The starting design is a 121-residue nanobody that lies across a largely helical face of its target, ribosomal-protein-alanine N-acetyltransferase from Longimicrobium. Every structure here is computed, and each effect comes from a model's assessment of the predicted interface rather than from measurement.

Target: MLTPMRLTTPRLIVRLAEADDVSEIVRFFSDNREHLAESRPRMGAEFFTAGFWAAQVRANLAEFRDGRSVRLFFFDAARPERVVGNANFTQIFRSPAYCCVLGYGLDREYEGRGVMREALEAALGYMFTEQNMHRIEANYIPRNERSGRLLRRLGFVVEGFARDYLLLNGKWEDHVRTSLTNPAWREY

Starting binder: QVQLQESGGGLEQPGGSLRLSCATSGVILKFYATGWYRQAPGKQRELVATFPSSDSIKYADFVEGRFTISRDNAKNTVYLQMNGLRPEDTAVYYCHARTRFKLEGRPRQYWGQGTQVTVSS

Modelled complex:
């Protein structure tokens, strides 16, 4: 058993990456570089290398074991080696907040088919049920209407506006702030 | 903790109608497959109707168009409208929820306590 958890859905396998996934991760981000660039931090050339991702995969597994992040990749269930997207739950705080922040991305070829919704329903469900999160934040650039509609469909509620929230492609970008809370949360 | 509580069962005549309700707490309905099962005395529990995904519905063949499943996400309530009731519909009806993902090959599942439906001859 190489990873601590593995989620399956009708079309997807959702799990942390392992060493054998590194080349496919590099391919995924390289092929989708332009597609994803508007909504994520500027990445240096090292981001697109096997060396970087070999180290990052090890770090992600260590952080998961320590409860500091849950960084998931989505694989096509019909082609289980192929990465089709990712979702990162970071800035995990336990008592008294029990919250984290969600970021995500999808392969251009899988858009418009409900794949990200299927992936996030599984990933959010896991975070609420298995990681006992109370509150998950997701923020998006106002012009990214696709993300805004998706988050609304998932039940996220707009809470506000973050001025100059992230430096993206050399520009400080405002974000709409949203959150989803879990009414089933219980303290053990 | 997830809680499912059924109501609306009772005694009815053949051809009559009942509406079952399942109040859920601790479930965000969008993230769970939810629905109804039933169990008659001496028989195995069987599916009646379910929402396997956010936008789909599945009915058992024996429903034959007589039952309609619905939900109100704002009230966290799942309903089963039962029309054209028959004596063979007599059973305990259970509300059910499960995760749409499998964790290590298993979904997480939750059951209500059940509500009795009796259709007299």
């Amino acid at each position: 058993m190489l990873t601590p958890m593995r989620l399956t859905t009708p079309r997807l396998i959702v799990r942390l990456a392992e060493a054998d996934d590194v080349s496919e991760i590099v391919r995924f981000f390289s092929d989708n570089r332009e597609h994803l660039a508007e909504s994520r931090p500027r990445m240096g050339a090292e981001f697109f290398t096997a060396g970087f991702w070999a180290a990052q995969v090890r770090a992600n597994l260590a952080e998961f074991r320590d409860g500091r992040s849950v960084r998931l990749f989505f694989f096509d269930a019909a082609r289980p080696e192929r990465v089709v997207g990712n979702a990162n739950f970071t800035q995990i705080f336990r008592s008294p907040a029990y919250c984290c922040v969600l970021g995500y991305g999808l392969d251009r070829e899988y858009e418009g088919r409900g794949v990200m919704r299927e992936a996030l329903e599984a990933a959010l469900g896991y975070m609420f049920t298995e990681q006992n999160m109370h509150r998950i934040e997701a923020n998006y650039i106002p012009r990214n209407e696709r993300s805004g509609r998706l988050l609304r469909r998932l039940g996220f509620v707009v809470e506000g506006f973050a001025r100059d929230y992230l430096l993206l492609n050399g520009k400080w970008e405002d974000h709409v702030r949203t959150s989803l809370t879990n009414p089933a949360w219980r303290e053990y | 903790q997830v809680q499912l509580q059924e109501s609306g069962g009772g005694l009815e005549q053949p051809g009559g109608s009942l509406r079952l309700s399942c109040a859920t707490s601790g479930v965000i309905l969008k993230f769970y497959a939810t629905g109804w099962y039933r169990q008659a005395p001496g028989k195995q529990r069987e599916l009646v109707a379910t929402f396997p995904s956010s936008d789909s519905i599945k009915y058992a063949d024996f429903v034959e168009g007589r039952f309609t499943i619905s939900r109100d996400n704002a009230k966290n309530t799942v309903y089963l409208q039962m029309n054209g009731l028959r004596p063979e519909d007599t059973a305990v009806y259970y509300c059910h929820a499960r995760t749409r993902f499998k964790l290590e090959g298993r979904p997480r599942q939750y059951w209500g306590q059940g509500t009795q439906v009796t259709v007299s001859s």

Numbering is sequential along each chain, with no antibody scheme. Two binder aromatics sit centrally: F31 of CDR1 against target E121, L124, F128 and L180, and F101 of CDR3 against target L7, A122, G125 and Y126. CDR3 continues along the target's N-terminal segment, where binder K102 and E104 make backbone hydrogen bonds to T8 and R6. Binder D55, R100 and R108 form salt bridges with target R117, E121 and E130, respectively. This design is the first reference, and each mutant is built on and compared with the best design so far.

With G26M, predicted target engagement is comparable to the reference. This CDR1 glycine only grazes target A184, whereas methionine reaches target L180 and P183. Binder V27 gains contact with target F128 and N182, but binder I28 loses F128 and P183. The loop seems to trade one set of contacts for another, and glycine stays.

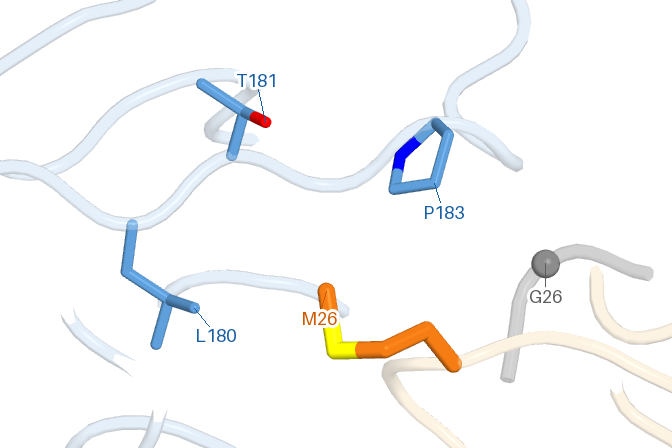
G26M near target L180, T181 and P183, with the old binder laid onto the new pose, the old side chain gray, the new one orange and target residues blue. Here and below, any dashes link polar atoms that lie close in one sampled model; the discussion ignores those that don't recur across predictions.

F101L lowers predicted binding. The phenylalanine lies between target strand residue L7 and helix residues A122, G125 and Y126, and with leucine the model cannot place the binder reliably. Small alanine and glycine residues leave room on a helix for a flat ring, and a shorter, branched side chain probably fills that space less well.

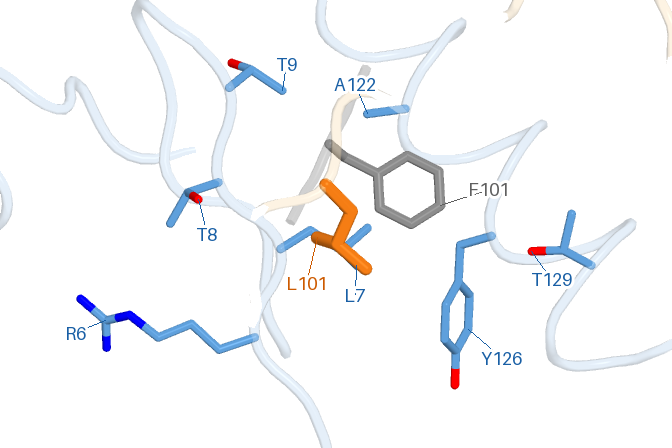
F101L laid onto the earlier design's pose, near target L7, A122 and Y126.

After I28K+E104W, the binder is expected to bind more loosely. No dependable pose emerges, so only the old contacts are known: binder I28 rests on target F128 and P183, and binder E104 touches target M5 and hydrogen-bonds to the R6 backbone. A charge on that nonpolar patch or a bulky ring beside the backbone pairing could each be costly. Neither is kept.

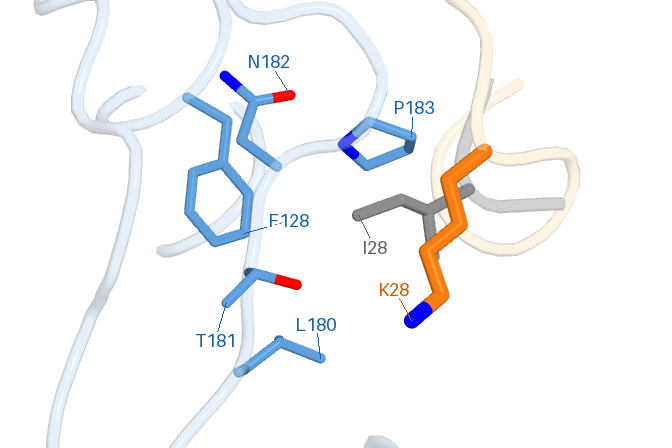
I28K beside target F128, L180, N182 and P183.

Under F101Y, predicted affinity moves upward. Tyrosine keeps the ring's contacts with target L7, A122, G125 and Y126 and adds a hydrogen bond to target E130, while binder K30 picks up target G155. Taken with the leucine result, this suggests a site that suits an aromatic ring and has a carboxylate at its rim to accept a hydroxyl. F101Y becomes the reference.

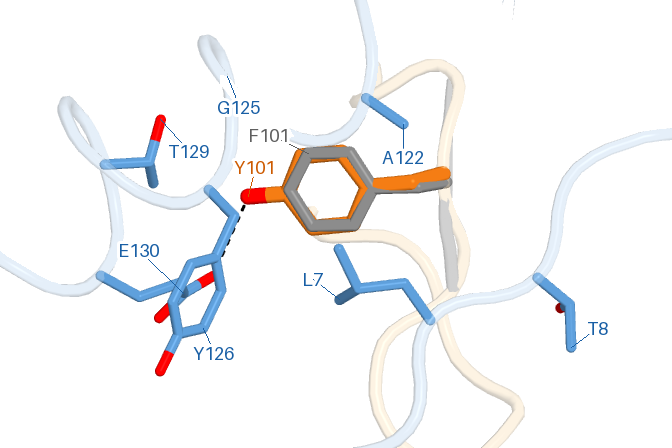
F101Y among target L7, A122, G125, Y126 and E130.

In the K30R+K102E mutant, interaction with the target is predicted to be favoured. Like the lysine, binder R30 lies against target L154 and G155, but it also hydrogen-bonds to the backbone of target R153. Carbonyls exposed at the end of a helix are good partners for a guanidinium group. Binder position 102 keeps its backbone bond to target T8 despite the charge reversal. The visible change is at position 30, though the two effects cannot be separated, and both substitutions are carried forward.

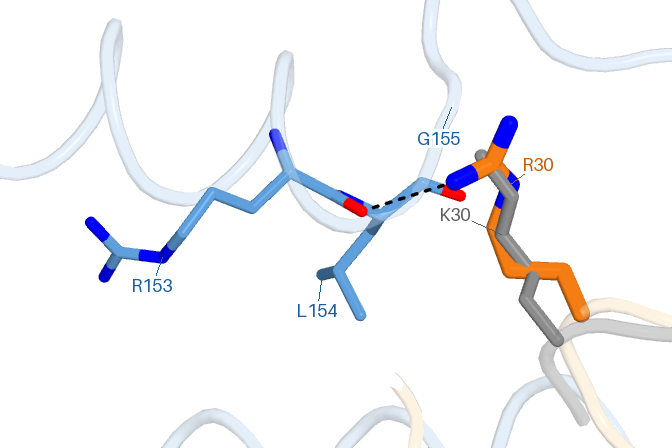
K30R beside target R153, L154 and G155.

For I28N+E104N, computed engagement is about level with the reference. Binder I28, which in this reference rests on target F128, N182 and P183, gives way to an asparagine that only brushes target residues 181 to 184. Binder N104 preserves the bonds to the target R6 backbone and adds one to P4, so a negative charge seems dispensable there. Binder L103 gains target Y126, while binder R30 loses L154. The reference is unchanged.

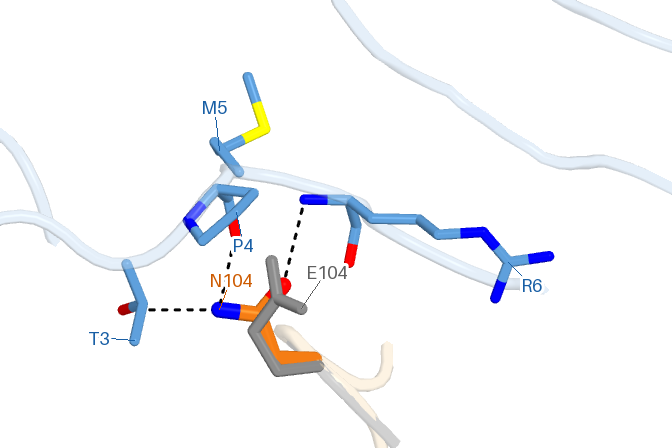
E104N alongside target T3, P4, M5 and R6.

Y32W+Y101P+E104D sharply lowers predicted binding, and the model finds no convincing pose. In the reference, binder Y32 hydrogen-bonds to target T129, Y101 fills the central site and E104 pairs with target R6. Proline removes the ring and constrains the backbone just before the pairing with target T8. It is the natural suspect, although the other two substitutions may contribute.

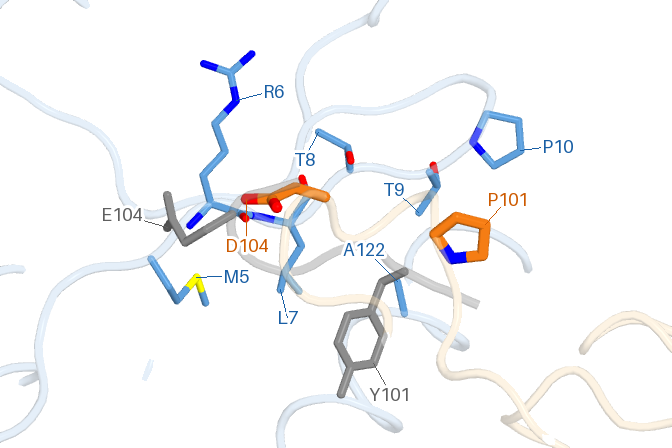
Y101P and E104D laid onto the earlier design's pose, near target residues M5 to P10 and A122.

After S54R, the binder is predicted to bind more loosely. This CDR2 serine hydrogen-bonds to target E121. Arginine makes a salt bridge to the same glutamate and touches both it and target R117, but in doing so brings two positive charges together. That repulsion plausibly outweighs the new ion pair, and serine is retained.

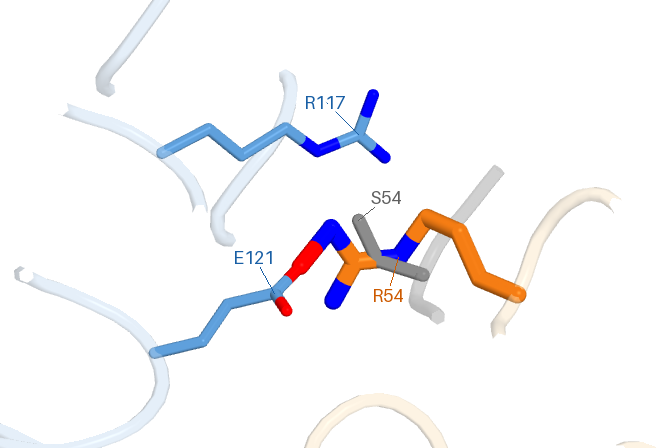
S54R next to target R117 and E121.

Under L103Y, modelled affinity moves downward. Tyrosine keeps the leucine's contacts with target M5, L7 and E130 and adds Y126. However, binder E104 loses its hydrogen bonds to target R6, and binder R30 loses its bond to R153. The larger ring may push CDR3 off the target backbone, a poor exchange for extra packing.

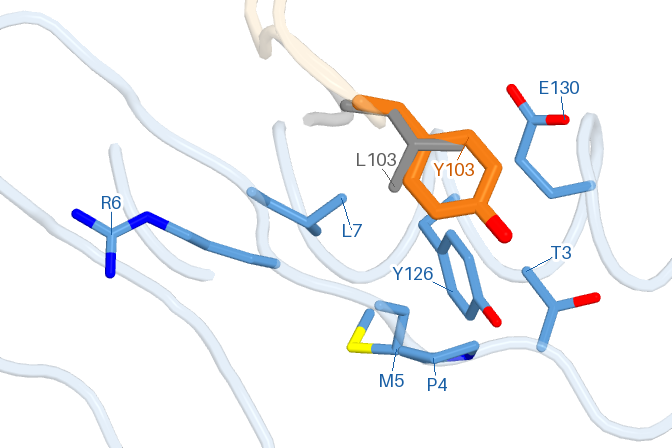
L103Y near target M5, R6, L7, Y126 and E130.

With R30V+L103K, the interaction is predicted to be strongly disfavoured. Valine cannot replace the arginine's hydrogen bond to target R153 and makes only glancing contact nearby. Binder K103 forms a salt bridge with target E130 but gives up the leucine's packing on M5 and L7, and binder E104 again loses target R6. Binder R100 gains some contact with target E121. Two anchoring points deteriorate together, so the cost cannot be assigned to either, and both substitutions are dropped.

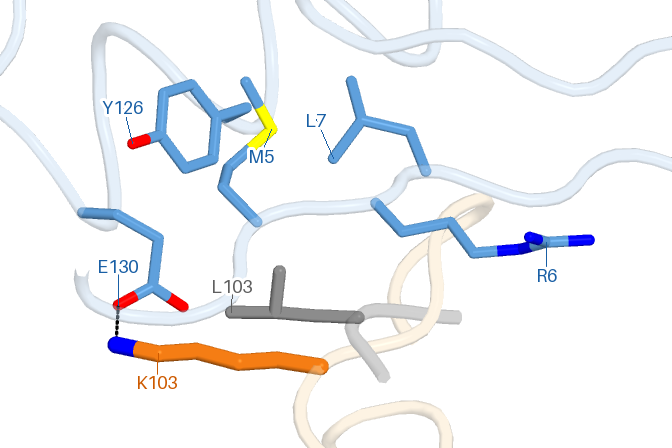
L103K near target M5, L7, Y126 and E130.

G26Y+E102S reduces predicted engagement. Binder Y26 reaches target R186, where glycine only skimmed A184, and binder S102 keeps the backbone bond to target T8. The losses lie elsewhere: binder R30 leaves target G155 and comes close to the like-charged R117, and binder E104 loses its bonds to target R6. The local contacts do not reveal which substitution causes this.

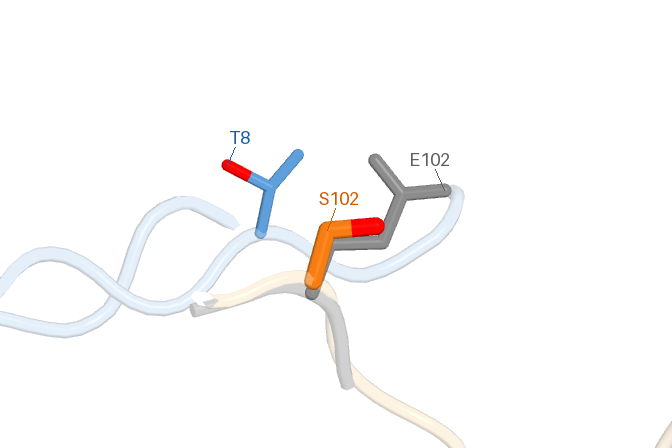
E102S beside target T8.

S53H+E102S+R108S also lowers computed binding. Binder position 53 has no consistent target contact as either residue, and position 102 still pairs with target T8. Binder S108 loses the arginine's packing and salt bridge with target E130, although binder R106 takes over the ion pair. Three hydrogen bonds also disappear, from binder S54, Y101 and E104 to target E121, E130 and R6, respectively. The replacement bridge seems not to make up for these losses, and the reference stands.

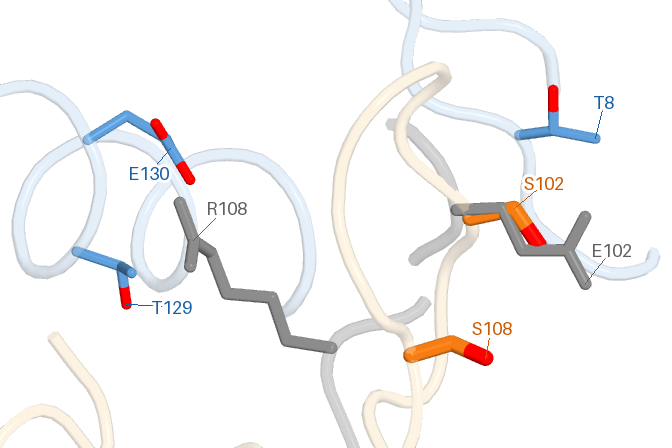
E102S and R108S with target T8, T129 and E130.

After I28N alone, the binder is expected to bind about as before. Asparagine exchanges the isoleucine's packing on target F128, N182 and P183 for a hydrogen bond to N182. Meanwhile binder R30 and Y32 lose their bonds to target R153 and T129. This edge of the site appears to accept either a nonpolar or a neutral polar residue, and the substitution is not adopted.

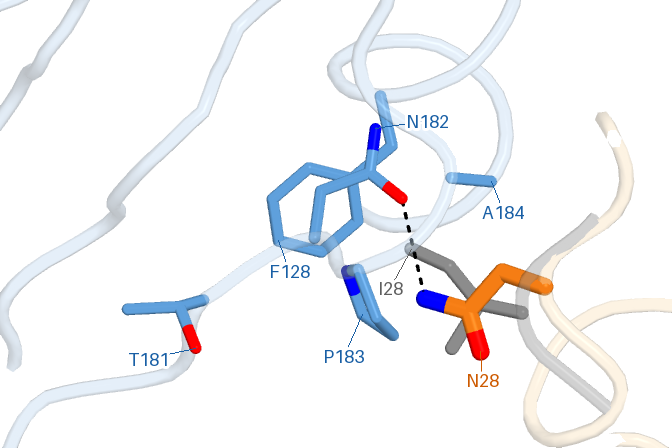
I28N near target F128, N182, P183 and A184.

Under S54T+D55E+L103P, predicted affinity drops steeply, with no trustworthy pose to inspect. The CDR2 substitutions are conservative but alter the residues that reach target E121 and R117. Proline replaces the leucine resting on target M5 and L7, midway between two backbone pairings. It could well distort that stretch, though this mutant does not isolate it.

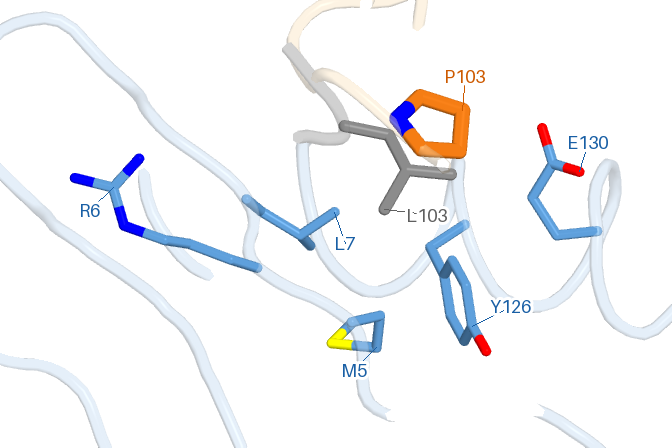
L103P with target M5, R6, L7, Y126 and E130.

In the I28N+Y32A+R100L mutant, interaction is predicted to be strongly favoured. Binder N28 both touches target F128 and hydrogen-bonds to N182. Binder A32 gives up the bond to target T129, and binder L100 lies against target E121 in place of a salt bridge. Binder G26 gains a backbone hydrogen bond to target A184, and framework N76 settles on target P183 and A184. Against that, binder R30 loses its bond to target R153, L103 its contact with target M5, and R108 some packing on target E130.

Since I28N alone is predicted to be neutral, the gain presumably needs Y32A, R100L or both, perhaps in concert with the asparagine. Trimming two large side chains may let CDR1 seat better against the target's C-terminal loop. This mutant becomes the reference.

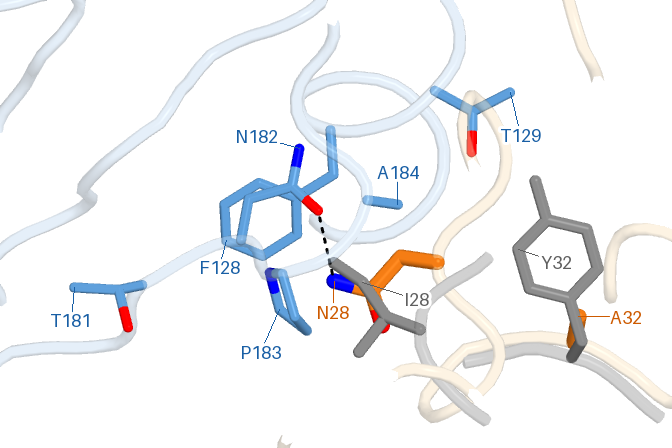
I28N and Y32A with target F128, T129, N182, P183 and A184.

That design is the best overall. It carries I28N+K30R+Y32A+R100L+F101Y+K102E, has a confidently modelled interface, and is predicted to bind far better than the start.

Final binder: QVQLQESGGGLEQPGGSLRLSCATSGVNLRFAATGWYRQAPGKQRELVATFPSSDSIKYADFVEGRFTISRDNAKNTVYLQMNGLRPEDTAVYYCHARTLYELEGRPRQYWGQGTQVTVSS

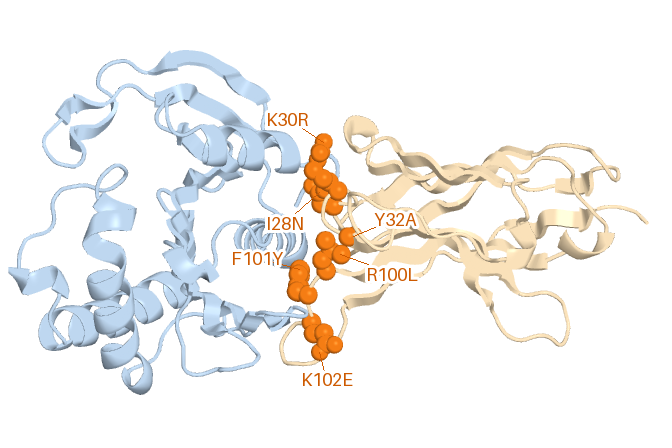
The whole final complex, with the target pale blue, the binder pale orange and side chains that differ from the start as orange spheres.

For this target, the predictions favour an aromatic ring at binder position 101, preferably tyrosine, over target A122 and G125 and within reach of E130. Binder F31, never varied, covers the neighbouring patch around target L124 and F128. They also favour an undisturbed backbone from binder 102 to 104 along target T8 and R6, with leucine at 103 rather than tyrosine. Around this core, the preferred model has binder R30 by target L154 and G155, a small polar residue at 54 by target E121, and binder D55 and R108 paired with target R117 and E130. Binder N28, A32 and L100 are favoured as a set, with G26 bonding to the target's C-terminal loop.

The predictions argue against losing the ring at binder 101 or placing a positive charge beside target R117 and, less cleanly, against proline at binder 101 or 103. Added bulk or a new salt bridge does not appear to pay when it comes with the loss of CDR3's backbone pairing.